The target is a bacterial ATP-binding protein.

Target sequence: MQLHLNEQLSRLHLSGMKQALNQQQAQSMLYLDMGFEERLQLLLSHELVQREQRKTNRLEKQARFRLAGQVEQLDYRAGRGVSQAQIRQLLEGHWLSHQQNLLLTGAAGCGKSYLACALGRYFIRQGVGVRYYRLKTLLEEMRLAQADGSYPKLLEQVSHIGMLILDDWGMEMLDASERSNLLEIIDTRYGKVSTIVASQLPVEKWYGMIGEATFAEAILDRLIHRAVRVTLTGESMRKQGANLTEADQAE

Starting minibinder sequence: MLPFLLGNSPEARENNRRVHDRLERLWADPEIRAELRRDLGEADFELFAAAFHHATAAMRELLRRN

This is the structural model for those sequences.
Amino acid sequence: MQLHLNEQLSRLHLSGMKQALNQQQAQSMLYLDMGFEERLQLLLSHELVQREQRKTNRLEKQARFRLAGQVEQLDYRAGRGVSQAQIRQLLEGHWLSHQQNLLLTGAAGCGKSYLACALGRYFIRQGVGVRYYRLKTLLEEMRLAQADGSYPKLLEQVSHIGMLILDDWGMEMLDASERSNLLEIIDTRYGKVSTIVASQLPVEKWYGMIGEATFAEAILDRLIHRAVRVTLTGESMRKQGANLTEADQAE
Amino acid sequence: MLPFLLGNSPEARENNRRVHDRLERLWADPEIRAELRRDLGEADFELFAAAFHHATAAMRELLRRN
């Protein structure tokens, strides 16, 4: 009976239920007082949770994060220009469900990239597809995709992902091809899905980094429209409880 | 996160309430339902769905009593 049931669960692609059933049978004393519906719920719930975990793992790999970052490890106490209340509002996700962009600005080393990645990982756990790029890396991939004929596929993927993170915005000036490609992404996402931009430049200086006035107006009008703005100041937002003084003392 | 915890301690009840709420959100996810439908086929998916709703209703009643 057990081999036949295991074979049926495998044929039906119910590996989560199969694992849960084998666990219940291996630890039968723990389930003696449990009714049928409760045991059935454990089997069904394990299947669904396993599928959620597979989705989360896939989304994490597809995001291609370059930085560690977890919302549970944010340190709010160091005068960073952002409050725990502001972060809680971001985690509620109203901006994301209303297709608003998020603009993270502040000096180099203040934790913009860490916060962007932490938010990305949090929303992956909510089922949102995320893709992280440094801006120039994305623009180079688009240039190569134009040369090898894969541009329509790349644009489709980047245009539909629920959250796009553009890091290092404003580090370098854009050339004409880069401006055109950036506008294409911003325009196709406008009003449909949300983009996080992390930049050491204040928003007021972004016109200059884009250059050409027509493209700069088109990109920025779409990007900034209804955007949520967060300005970070001071120290990195990564875990501060293990500062260098405390780590040195532990030695 | 652990799945349902056995027993009736305050920690187990709170964990199980959170797991129950998570399962309702998962069932609302159209990607997960589409994956199940693909793997099972329509008739077996309907049986899975009926079993899930039955067991969830029973579990919700158990959590309410405690």

All structures and binding effects described here are computed predictions, and none has been measured.

## Mutant 1: Phe48

Problem: What does valine in place of Phe48 do in the binder's third helix?

Solution: The mutant is predicted to bind more weakly, so the starting design stays. Phe48 rests against the target's Leu14, Met17, Leu44 and Glu47. Valine is probably too short to fill this largely nonpolar patch, though the model cannot place the mutant reliably.

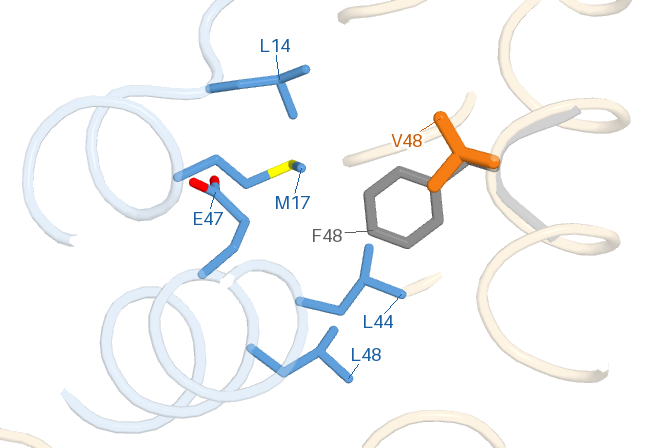
Valine (orange) in place of Phe48 (gray), with the target's Leu14, Met17, Leu44, Glu47 and Leu48 in blue. Here and below, any dashes link polar atoms that lie close in one sampled model; a bond that most other predictions lack is treated as absent in the text.

## Mutant 2: Leu36

Problem: How does the binder fare with tyrosine in place of Leu36, in its second helix?

Solution: It is inferior by the score, and leucine stays. Leu36 lies against the target's Arg51, whose long side chain offers some nonpolar surface. The mutant's position is uncertain, so crowding by the larger ring is only a possible explanation.

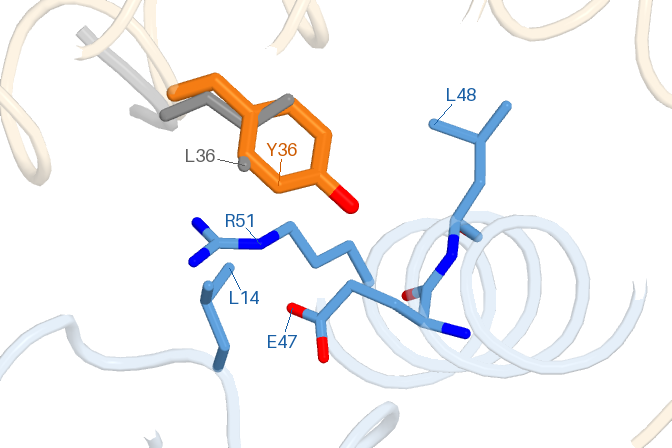
Tyrosine in place of Leu36, with the target's Leu14, Glu47, Leu48 and Arg51.

## Mutant 3: Met1 and Leu23

Problem: What follows from glutamine in place of Met1, in the binder's opening loop, and methionine in place of Leu23, in its first helix?

Solution: Predicted binding is tighter, and both replacements enter the best design so far. Neither residue at position 1 holds a lasting contact. Leu23 touches the target's Ser45 and Leu48, whereas methionine keeps only Ser45. These contacts do not explain the gain, and neither replacement can be credited alone.

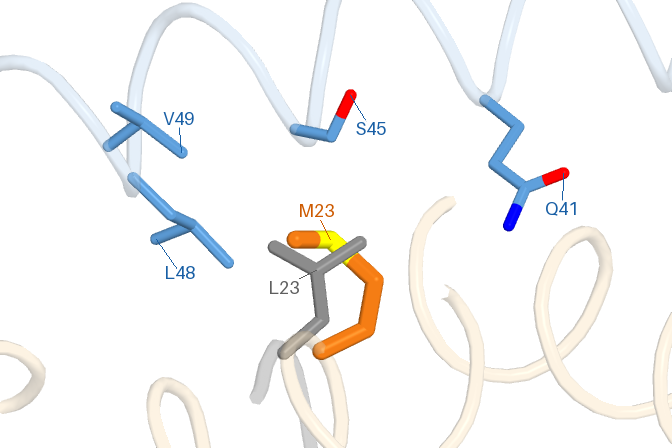
Methionine in place of Leu23, with the target's Gln41, Ser45, Leu48 and Val49.

## Mutant 4: Met59

Problem: Does leucine in place of Met59, in the binder's third helix, make a difference?

Solution: The mutant is about level with the best design so far by the score, and methionine stays. In this design, either side chain only grazes the target's Gln41, so exchanging one nonpolar residue for another plausibly changes little.

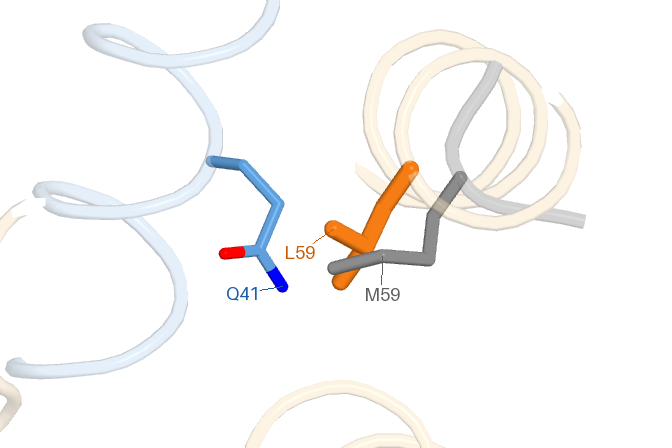
Leucine in place of Met59, with the target's Gln41.

## Mutant 5: Arg25 and Glu31

Problem: What happens with lysine in place of Arg25 and valine in place of Glu31, in the binder's first and second helices?

Solution: The mutant is far less likely to bind, by the model, and is dropped. Arg25 forms a salt bridge with the target's Glu52, while lysine finds no regular partner. Glu31 lies along the target's Lys55 and pairs with the charges of Lys55 and Arg58, while uncharged valine merely brushes Lys55. The lost salt bridges probably matter, but the two effects cannot be separated.

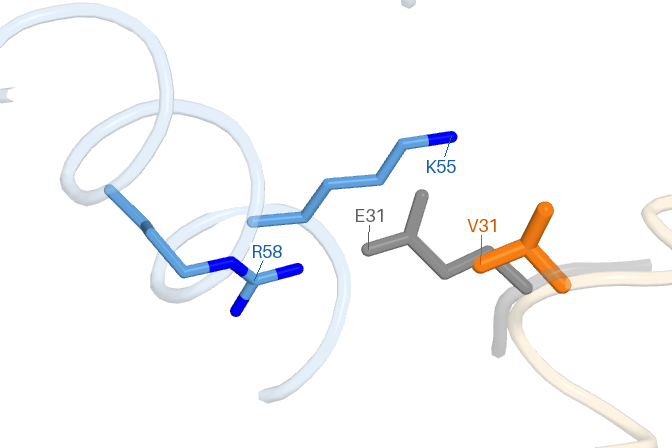
Valine in place of Glu31, with the target's Lys55 and Arg58.

## Mutant 6: Phe52

Problem: What is the effect of histidine in place of Phe52, in the binder's third helix?

Solution: Predicted binding is essentially unchanged, and phenylalanine stays. Phe52 sits against the target's Leu48, while histidine makes light contact with Leu44 and Leu48. The position seems to tolerate a smaller, more polar ring.

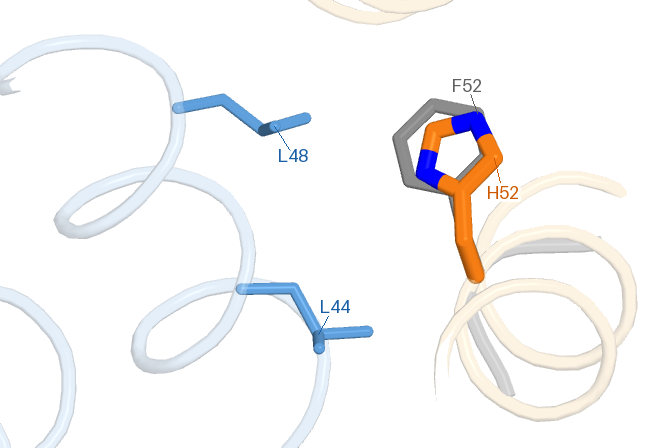
Histidine in place of Phe52, with the target's Leu44 and Leu48.

## Mutant 7: Pro3 and Leu36

Problem: How does the binder respond to tryptophan in place of Pro3, in its opening loop, and glutamine in place of Leu36, in its second helix?

Solution: It is far inferior by the score, and neither replacement is kept. Pro3 skims the target's Leu42 and Leu36 leans on Arg51, but the mutant has no dependable placement. Since tyrosine also fares poorly at position 36, a purely nonpolar side chain may suit it, although the loop change could contribute here.

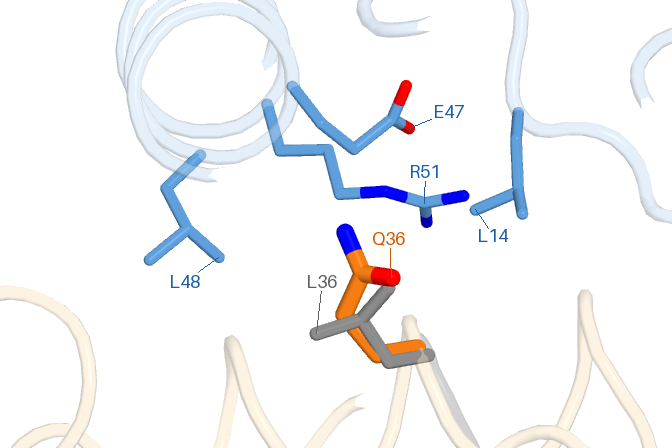
Glutamine in place of Leu36, overlaid on the earlier design's pose, with the target's Leu14, Glu47, Leu48 and Arg51.

## Mutant 8: Leu40

Problem: What comes of phenylalanine in place of Leu40, in the binder's second helix?

Solution: The mutant is predicted to bind far more weakly, so leucine stays. Leu40 nestles against Leu12 and Leu14 of the target. Phenylalanine is also nonpolar, which suggests that its size or flat shape is the trouble, but the modelled complex is too uncertain to show this.

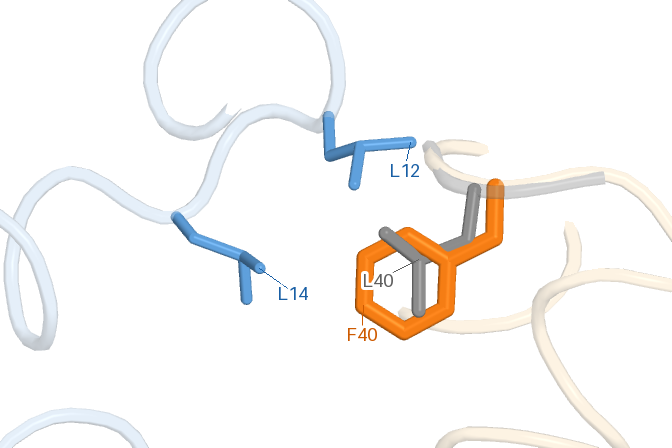
Phenylalanine in place of Leu40, with the target's Leu12 and Leu14.

## Mutant 9: Ile32 and His54

Problem: Where does the binder stand with lysine in place of Ile32, in its second helix, and aspartate in place of His54, in its third?

Solution: By the model, it is far less likely to bind, and both replacements are dropped. Ile32 touches the target's Glu52, and His54 rests on and hydrogen-bonds to the target's Glu37. The new contacts cannot be established. Aspartate may repel Glu37, and lysine may fit less snugly than isoleucine, so either could be responsible.

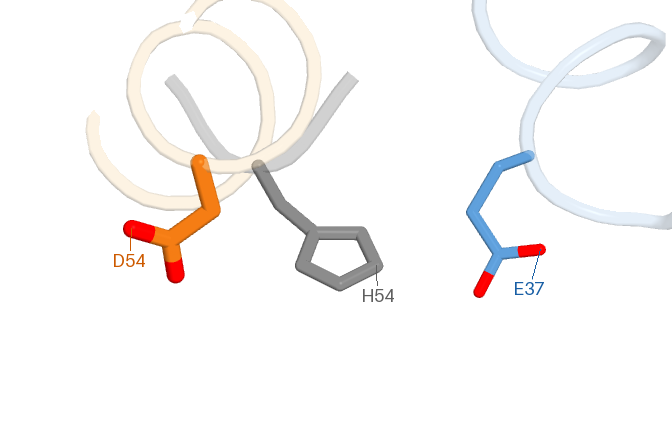
Aspartate in place of His54, overlaid on the earlier design's pose, with the target's Glu37.

## Mutant 10: Glu31

Problem: What does arginine in place of Glu31 do in the binder's second helix?

Solution: Predicted binding is far weaker, and glutamate stays. The model settles on no clear arrangement, but arginine cannot reproduce the salt bridges to the target's Lys55 and Arg58 and would probably repel both. A need for negative charge here also fits mutant 5, which carries valine.

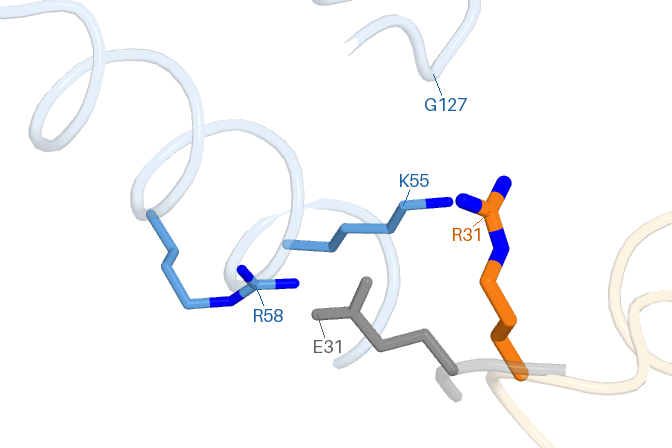
Arginine in place of Glu31, with the target's Lys55, Arg58 and Gly127.

## Mutant 11: Val19 and Leu26

Problem: What happens with leucine in place of Val19 and lysine in place of Leu26, both in the binder's first helix?

Solution: By the score, the mutant is far inferior, and it is set aside. Val19 has no persistent contact, whereas Leu26 covers the target's Leu48, Val49 and Glu52. Burying a charge against Leu48 and Val49 could be costly, but the mutant's placement is unresolved, and position 19 may share the blame.

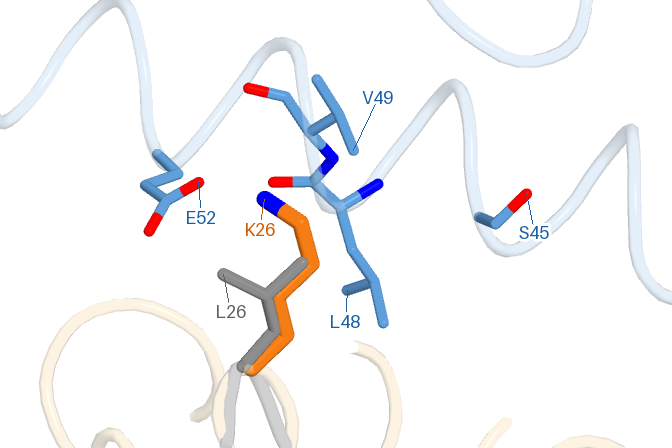
Lysine in place of Leu26, overlaid on the earlier design's pose, with the target's Ser45, Leu48, Val49 and Glu52.

## Mutant 12: Ala55

Problem: How does phenylalanine in place of Ala55, in the binder's third helix, turn out?

Solution: The mutant is predicted to bind far more weakly, and alanine stays. Ala55 sits against the target's Gln41, and the ring reaches Glu37, Leu40 and Leu44 as well. However, the binder's His54 loses its packing and hydrogen bond with Glu37, and its Phe48 leaves the target's Leu14. The added bulk seems to gain local contacts by displacing others.

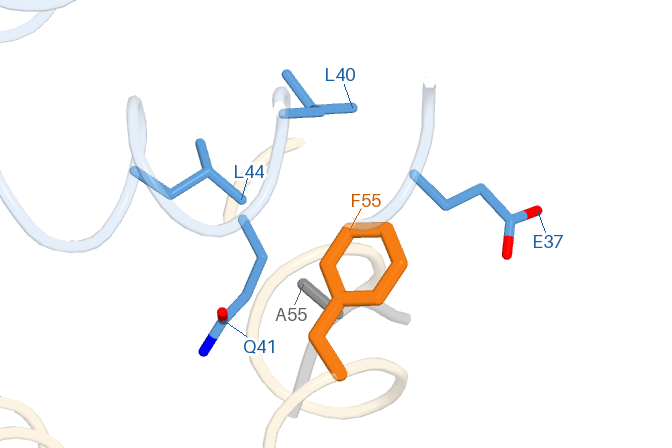
Phenylalanine in place of Ala55, with the target's Glu37, Leu40, Gln41 and Leu44.

## Mutant 13: Leu26

Problem: What is the effect of isoleucine in place of Leu26, in the binder's first helix?

Solution: The mutant is predicted to bind far more tightly and becomes the best design so far. Both residues contact the target's Leu48, Val49 and Glu52. Elsewhere, the binder's Met23 gains contact with Val49, and its Glu35 stops packing against the target's Arg51. Isoleucine branches nearer the backbone and may fit better, but these small shifts hardly explain so large a gain.

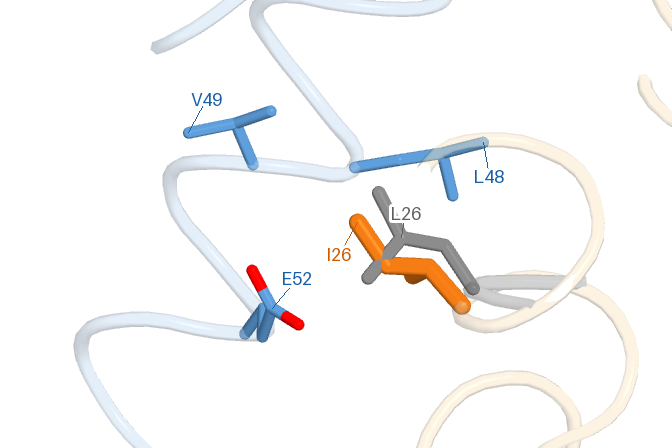
Isoleucine in place of Leu26, with the target's Leu48, Val49 and Glu52.

## Mutant 14: Leu6 and Arg25

Problem: What follows from arginine in place of Leu6, in the binder's opening loop, and lysine in place of Arg25, in its first helix?

Solution: The mutant is about as likely to bind, by the model, and neither replacement is kept. Position 6 trades packing against the target's Leu30 and Met34 for a salt bridge with Asp33. Position 25 trades its bridge to the target's Glu52 for a hydrogen bond to Gln126. The binder's Phe4, Met23 and Leu62 lose touch with the target's Leu42, Val49 and Glu38, respectively. Gains and losses may cancel.

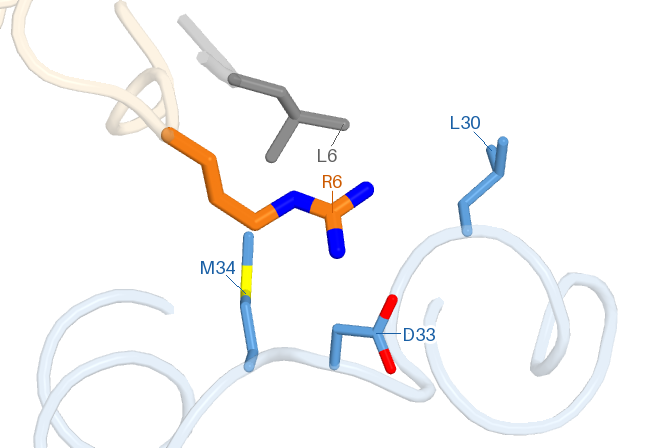
Arginine in place of Leu6, with the target's Leu30, Asp33 and Met34.

## Mutant 15: Leu62

Problem: How does the binder fare with tyrosine in place of Leu62, in its third helix?

Solution: It is superior by the score, and tyrosine is kept. Leucine touches the target's Glu38, while tyrosine also reaches Met34. The binder's Met59 gains contact with the target's Glu38 and Leu42, although its Phe48 loses Leu14 and Met17. Broader packing at this end of the helix may outweigh that loss.

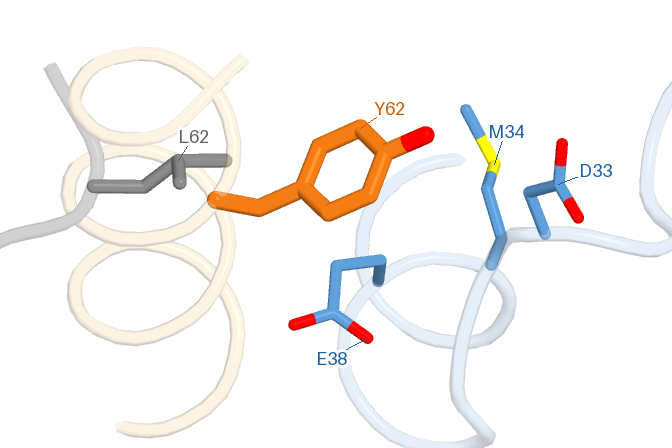
Tyrosine in place of Leu62, with the target's Asp33, Met34 and Glu38.

## What the target wants

The best design overall is mutant 15, which carries Gln1, Met23, Ile26 and Tyr62 and is predicted to bind far more tightly than the starting design.

Final sequence: QLPFLLGNSPEARENNRRVHDRMERIWADPEIRAELRRDLGEADFELFAAAFHHATAAMREYLRRN

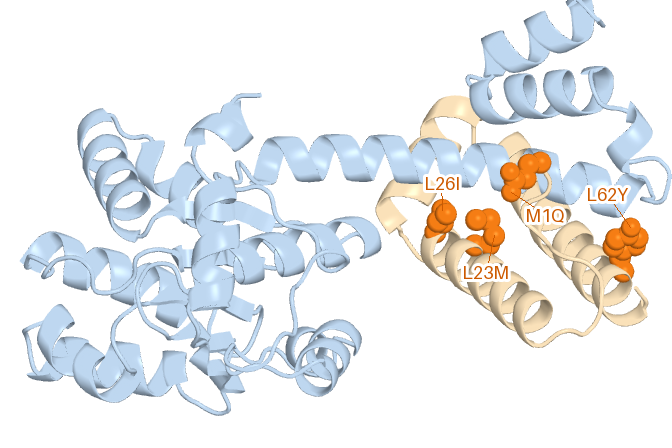
The final complex, with the target pale blue, the binder pale orange and the side chains that differ from the start as orange spheres.

The predictions favor closely fitting nonpolar side chains on the binder: isoleucine at 26 against the target's Leu48 and Val49, leucine at 36 against Arg51, leucine at 40 against Leu12 and Leu14, and phenylalanine at 48 near Leu44. They also favor a small residue at binder position 55 and tyrosine at 62, beside the target's Met34 and Glu38.

Complementary charges surround this packing. The clearest preference is for glutamate at binder position 31, facing the target's Lys55 and Arg58. The final model also pairs the binder's Arg22 and Arg25 with the target's Glu52, its Asp29 with Lys55, and its Glu35 and Asp39 with Arg51, though none of these is tested alone.

Histidine at 52 and leucine at 59 appear tolerated. The predictions argue against aromatic rings at binder positions 36, 40 and 55, a small side chain at 48 and positive charge at 31. Lysine at 26 or 32 and aspartate at 54 are also suspect, with less certainty because each comes with a second replacement.